# Mutating a minibinder against a probable ring hydroxylating beta subunit

The target was a probable ring hydroxylating beta subunit from Bordetella petrii, or possibly one domain of it.

Target sequence: MRMNEQLTLRLVVSDFLDRYVSALDQNRLESWADLFAEDALYEIVSKENCDAGLPIPLVRCKGARMVRDRVLSLRHANIYEMPVYRHLLSGLQCEVVDGTGPIDFSASFVVVNTTPVGETSIYLAGCYKARLSRVDDDLRIERMTAIYDTAKVPTLLAFPV

Starting binder: GFLENFSIEEIIEAVKKYLKEHPEKIFNLQSVLQKLGLDPYAQNLVMNAAYDYLEKSISKEEMKEYYKAYKEKGEGDEEEVINFLKEYLKN

Predicted structure:
Amino acid sequence: MRMNEQLTLRLVVSDFLDRYVSALDQNRLESWADLFAEDALYEIVSKENCDAGLPIPLVRCKGARMVRDRVLSLRHANIYEMPVYRHLLSGLQCEVVDGTGPIDFSASFVVVNTTPVGETSIYLAGCYKARLSRVDDDLRIERMTAIYDTAKVPTLLAFPV
Amino acid sequence: GFLENFSIEEIIEAVKKYLKEHPEKIFNLQSVLQKLGLDPYAQNLVMNAAYDYLEKSISKEEMKEYYKAYKEKGEGDEEEVINFLKEYLKN
């Protein structure tokens, strides 16, 4: 791939990933769910389990319907005041499969949370591994796997990553 | 949903009983909990308890064999888990 094409690809994917995390950070979960293709797979898995060849999911949504159902369930849960989440991204790597196929990407993430009393801490750190479909001028998530670095899951890991 | 009628402790008890004989169903468990109406915060508590139970109950080598069997028999066996939880919790 020529350098200009690779830079354009990186900008397109970076823009998409920015929209993904912005929707989450701004609590626009319905817009976030709309990023998923009809047959998408969304998973959250520990790095320890992935490394062991046992990718047991903490969260597994098969299809955009299940992603939207999870958002609806979150909206109806009895939740006291939510923390503020902030995604920080780095290390984007991306490629187009066979020149015209889907886009594979990976990126590191850190999610910071700030409680209502102003205490800021690291909520979760890990990496995304994802595949995006290309339909006309649009991108949709075919697969999103968030791999978090710790073996233990925070009790409040209900909000999408 | 169905699971809203039960405490987290009751749900964890049912899940552990099922996973004792069907460890591979951990791969379907989260989606079943969601389909049965458990909110994501409660799902997280149940999933953590399920992971902890299996980690203490079987070796990673044994779990790999269960994972291979799960992949070969098909990923769509959620209805068995749903039916068990409904029957066990109703008593």

All structures and outcomes here were computed, with each mutant judged on its predicted interface and nothing measured at the bench.

## Helix 2 and positions away from the interface

The first mutation, A42K, replaced an alanine in binder helix 3 that had no steady contact with the target. Predicted affinity was essentially unchanged, and the starting design remained the current lead. The lysine found no partner either, which probably explains the indifference.

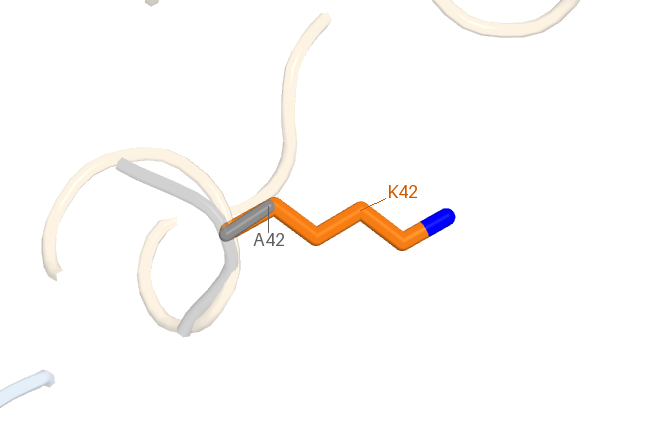
Close-up of A42K, with the old side chain in gray and the new one in orange; target residues, blue in the close-ups, are too distant to appear here. The close-ups each come from a single predicted structure, whose polar contacts are dashed; the description keeps to bonds found in a majority of the models.

Q30N shortened a helix 2 glutamine that lay against L58 and V59 on a target strand and hydrogen-bonded to the backbone of target R60. This mutant scored below the current lead. N30 bonded to the backbones of target L58 and R60, and binder M63 reached target I56. However, binder I26 and Y51 lost their packing and hydrogen bond, respectively, with I56, and binder K60 lost its salt bridge to target E48. In this setting, accommodating the shorter amide may have cost more elsewhere than it gained locally.

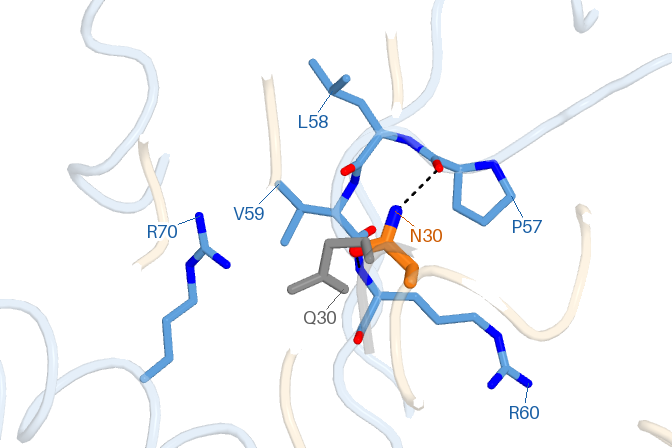
Q30N beside target P57, L58, V59, R60 and R70.

Q30F put an aromatic ring in place of the same strand-binding glutamine. The modelled interface deteriorated sharply, and the binder could not be placed reliably. Phenylalanine is bulky and its side chain cannot hydrogen-bond to the strand, either of which could be responsible.

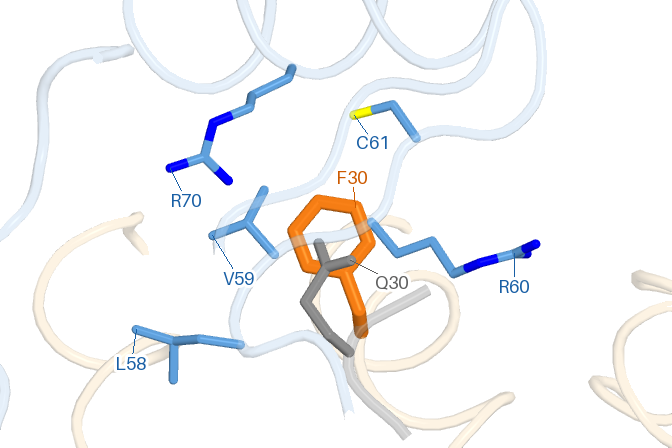
Q30F with target L58, V59, R60, C61 and R70.

One turn along, Q34D changed a glutamine that hydrogen-bonded to the backbone of target M66 and both touched and bonded to target R70. Predicted affinity was lower, and no trustworthy binding geometry emerged. An acid near an arginine looks attractive, but aspartate is shorter and cannot donate a hydrogen bond to a backbone carbonyl, which may have mattered more.

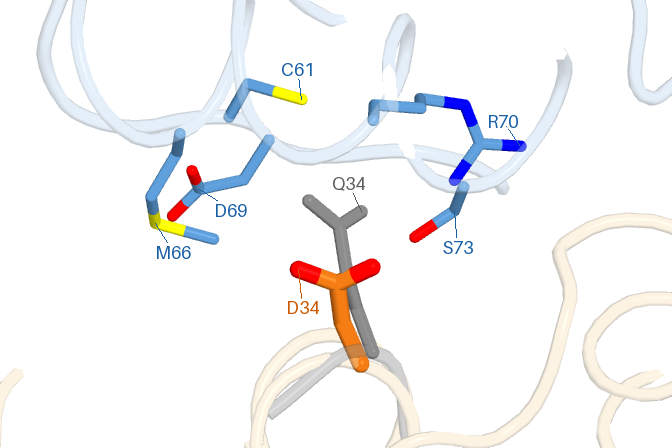
Q34D with target C61, M66, D69, R70 and S73.

I82K introduced a charge in binder helix 5, where the isoleucine made no consistent target contact. It scored about level with the starting design, which stayed the current lead. Some helix 3 contacts shifted, but K82 itself did not engage the target.

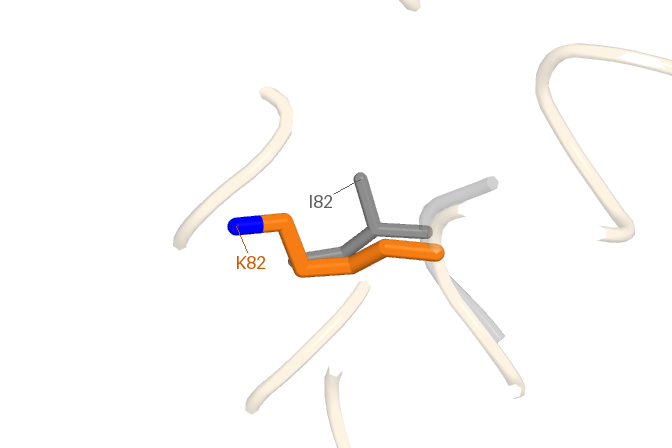
I82K, with no target residue near enough to draw.

## Helices 3 and 4 and their adjoining loops

In helix 3, Y51I replaced a tyrosine that rested on target I56 and hydrogen-bonded to its backbone. Predicted affinity was much higher, and this mutant became the current lead. I51 kept the packing without the hydrogen bond. Binder F27 gained contact with target P55, while binder L45 and M47 let go of target T155 and L58, respectively. A compact aliphatic side chain may fit this hydrophobic loop better, although the contacts alone do not explain so large a gain.

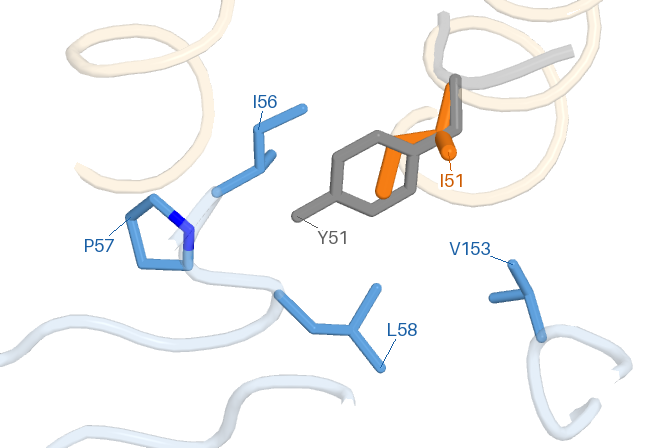
Y51I among target I56, P57, L58 and V153.

With I51 carried forward, E55K reversed the charge of a helix 3 glutamate that had no stable target partner. The modelled interface deteriorated. K55 formed a salt bridge with target E48 and a hydrogen bond with target N49, but binder K60 lost its own bridge to E48, and binder Y67 came off target L54. The new lysine seems to have displaced an existing interaction at some cost to packing.

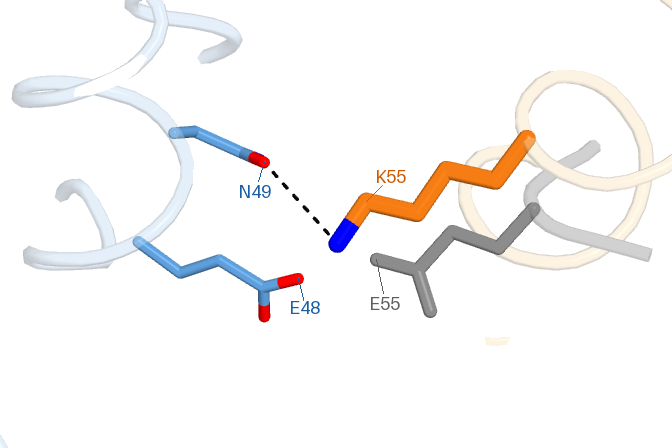
E55K next to target E48 and N49.

G76L added a side chain at a binder loop glycine with no regular target contact. Predicted affinity hardly moved, so the mutation was not kept. L76 remained unengaged. Elsewhere, a new hydrogen bond from binder K60 to target N49 may have offset some lost packing on target L54 and P55.

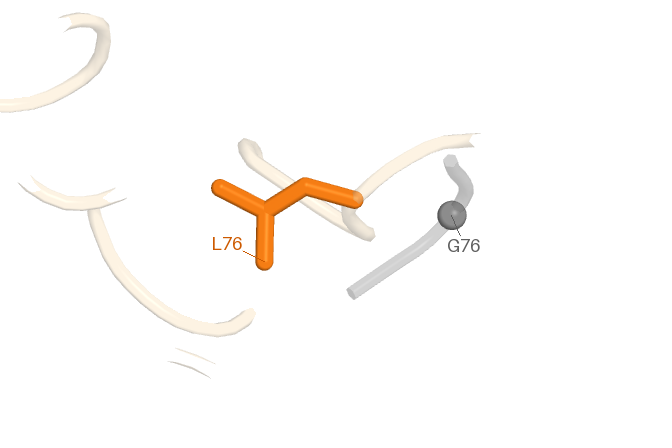
G76L, with no target residue within drawing range.

M63R swapped a helix 4 methionine that sat against target L54 for arginine. The mutant scored below the current lead. R63 still touched L54, and binder D52 gained a salt bridge to target K152, but binder F27 lost target P55 and binder Y67 lost L54. A charged group probably suits this greasy patch poorly.

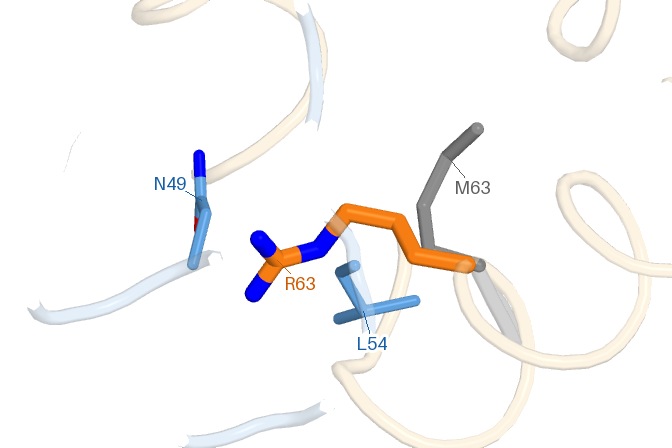
M63R near target N49 and L54.

In the loop before helix 3, D39S altered an aspartate that only grazed target A77. Predicted affinity came out lower. Serine grazed A77 too, and binder M47 regained target L58, so the contacts offer no explanation for the drop.

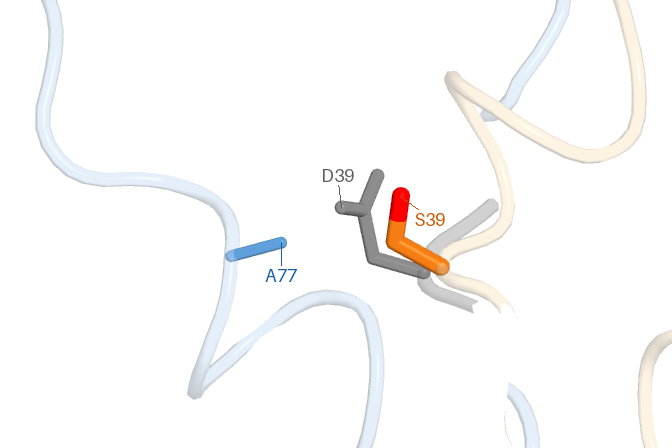
D39S alongside target A77.

M63E placed an acid where the binder's methionine met target L54. This one scored far below the current lead. E63 still reached L54, and no other contact changed. Since both charges did worse than methionine, the likely problem was withdrawing a charged group from water to set it against a leucine.

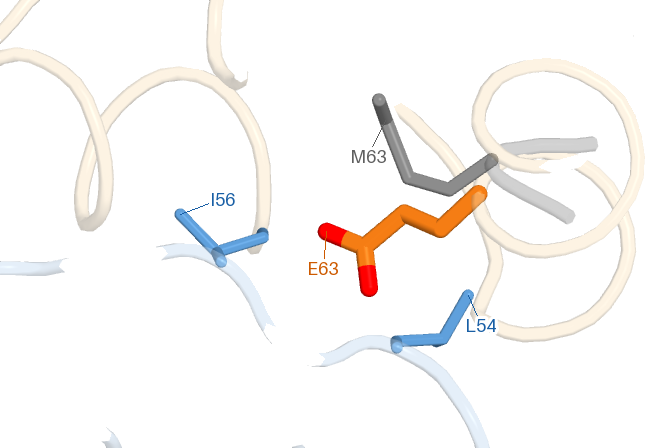
M63E facing target L54 and I56.

At the start of helix 3, P40L replaced a proline nestled among target R70, S73, L74 and A158. The modelled interface deteriorated, leaving the Y51I design as the current lead. Leucine touched the same residues, but binder Y41 lost target L74 and binder Q43 lost its hydrogen bond to target R70. The different shape may have nudged these neighbours out of position.

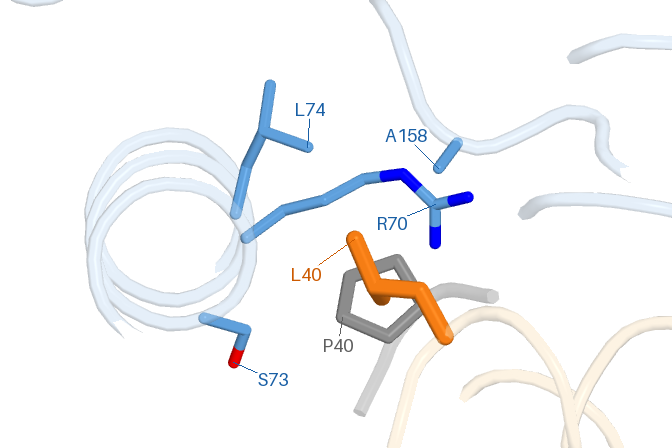
P40L surrounded by target R70, S73, L74 and A158.

## Along the target strand

Q30N was then made with I51 present, again replacing the glutamine that contacted target L58, V59 and the R60 backbone. The modelled interface improved, and the double mutant became the current lead. N30 hydrogen-bonded to the backbones of target L58 and R60 while packing against L58 and V59, and binder M47 also returned to L58. The losses seen with Y51 did not recur. Plausibly, the smaller residue at binder position 51 let the short amide reach the strand without straining the rest of the interface.

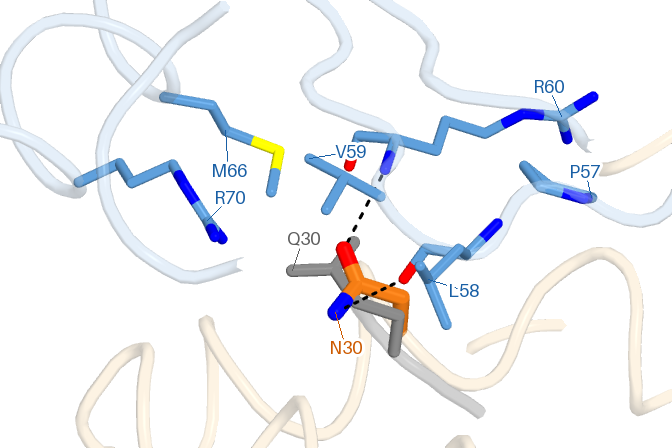
Q30N with target P57, L58, V59, R60, M66 and R70.

On that double mutant, E78P replaced a helix 5 glutamate that formed a salt bridge with target K62. Predicted affinity stayed about the same, and the current lead kept E78. Proline made no lasting target contact, and target R60 traded a hydrogen bond with binder Y70 for a backbone one with binder S31. The bridge appeared dispensable, perhaps because binder E75 also paired with K62.

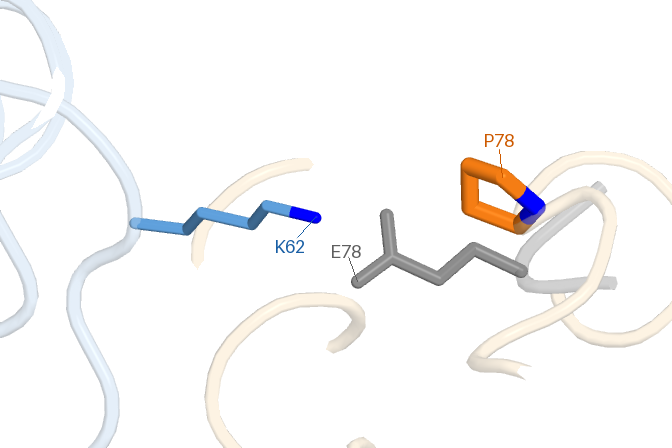
E78P close to target K62.

## Helix 1 and the ends of helix 3

I8V trimmed a helix 1 isoleucine that lay outside the interface. The mutant scored on a par with the current lead and was not carried forward. No contacts changed, consistent with a conservative substitution away from the target.

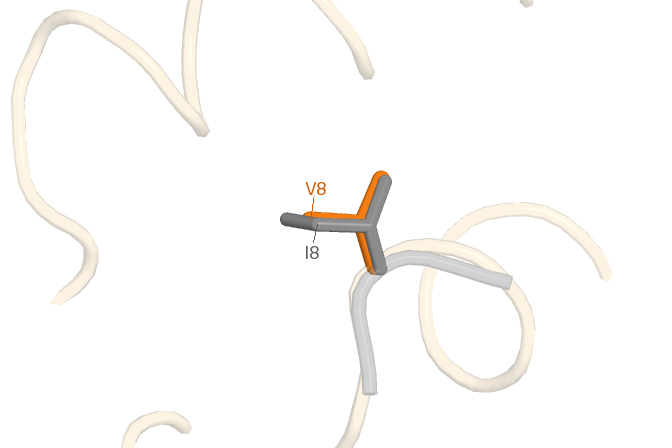
I8V, too far from the target for any of its residues to be shown.

E55K, at the helix 3 glutamate lacking a steady target contact, was next combined with N30 and I51. Predicted affinity was lower than for the current lead. K55 again engaged target E48 and N49, while binder M47 lost target L58 and binder Y67 lost target L54. Binder K60 kept its salt bridge this time, so competition for E48 cannot be the whole story. Disturbed packing at L54, common to both E55K mutants, is the likelier cause.

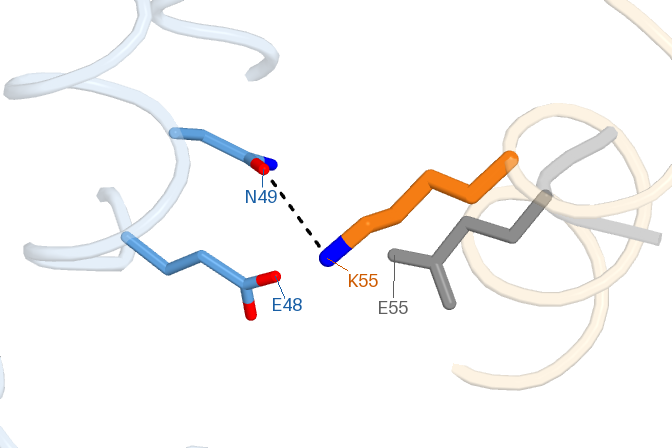
E55K shown with target E48 and N49.

P40V put a branched side chain in place of the binder proline that touched target R70, S73, L74 and A158. It scored below the current lead. V40 packed against R70, L74 and A158, and its backbone hydrogen-bonded to S73. Meanwhile, binder N30 lost its bond to the target L58 backbone, and binder Q34 slipped off R70. Together with P40L, this suggests that proline's shape and rigidity mattered beyond simple hydrophobicity.

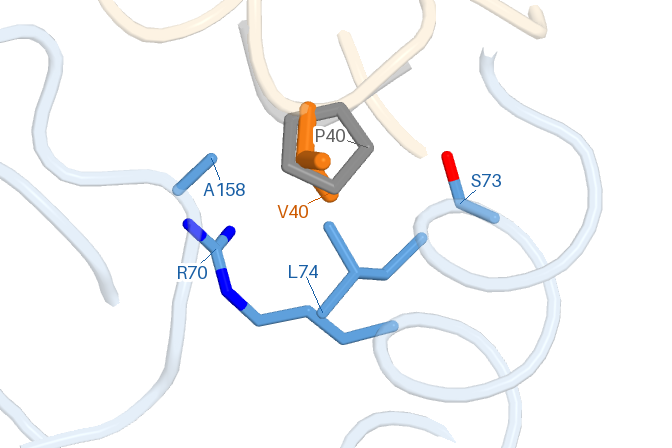
P40V amid target R70, S73, L74 and A158.

## The interface as a whole

The best design overall carried Y51I and Q30N, with a confidently modelled interface and a predicted affinity far higher than at the start.

Final binder: GFLENFSIEEIIEAVKKYLKEHPEKIFNLNSVLQKLGLDPYAQNLVMNAAIDYLEKSISKEEMKEYYKAYKEKGEGDEEEVINFLKEYLKN

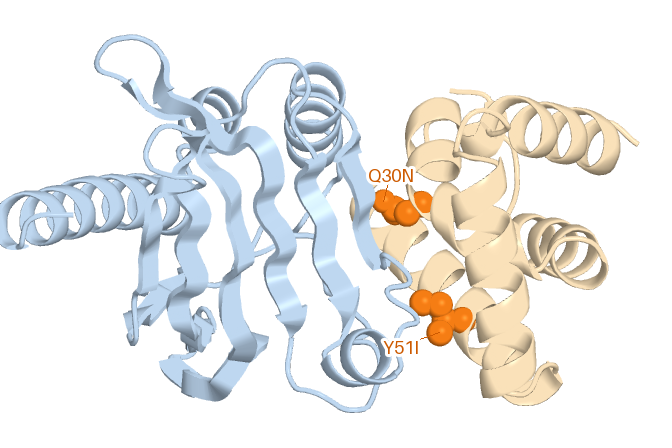
The final complex, with the target in pale blue, the binder in pale orange and the side chains changed by Q30N and Y51I as orange spheres.

The predictions favor nonpolar cover for the target's L54 to L58 stretch, supplied by binder I26, F27, M47, I51, M63 and Y67. Of these, only positions 51 and 63 were varied: isoleucine was much preferred to tyrosine at 51, and methionine to either charge at 63. Against the target strand, they favor an amide at binder position 30 that can bond to the backbone, with asparagine ahead of glutamine only once I51 was present. Near the target helix bearing R70, they favor keeping binder Q34, P40 and, for unclear reasons, the neighbouring D39.

On the binder, the predictions argue against phenylalanine at 30, aspartate at 34, serine at 39, leucine or valine at 40, and charge at 63. They also disfavor lysine at 55, whose new salt bridge came with lost hydrophobic packing. The mutations tried at 8, 42, 76, 78 and 82 made little difference. Overall, the modelled target prefers well-fitted hydrophobic side chains on its loop and amides that hydrogen-bond to its backbone.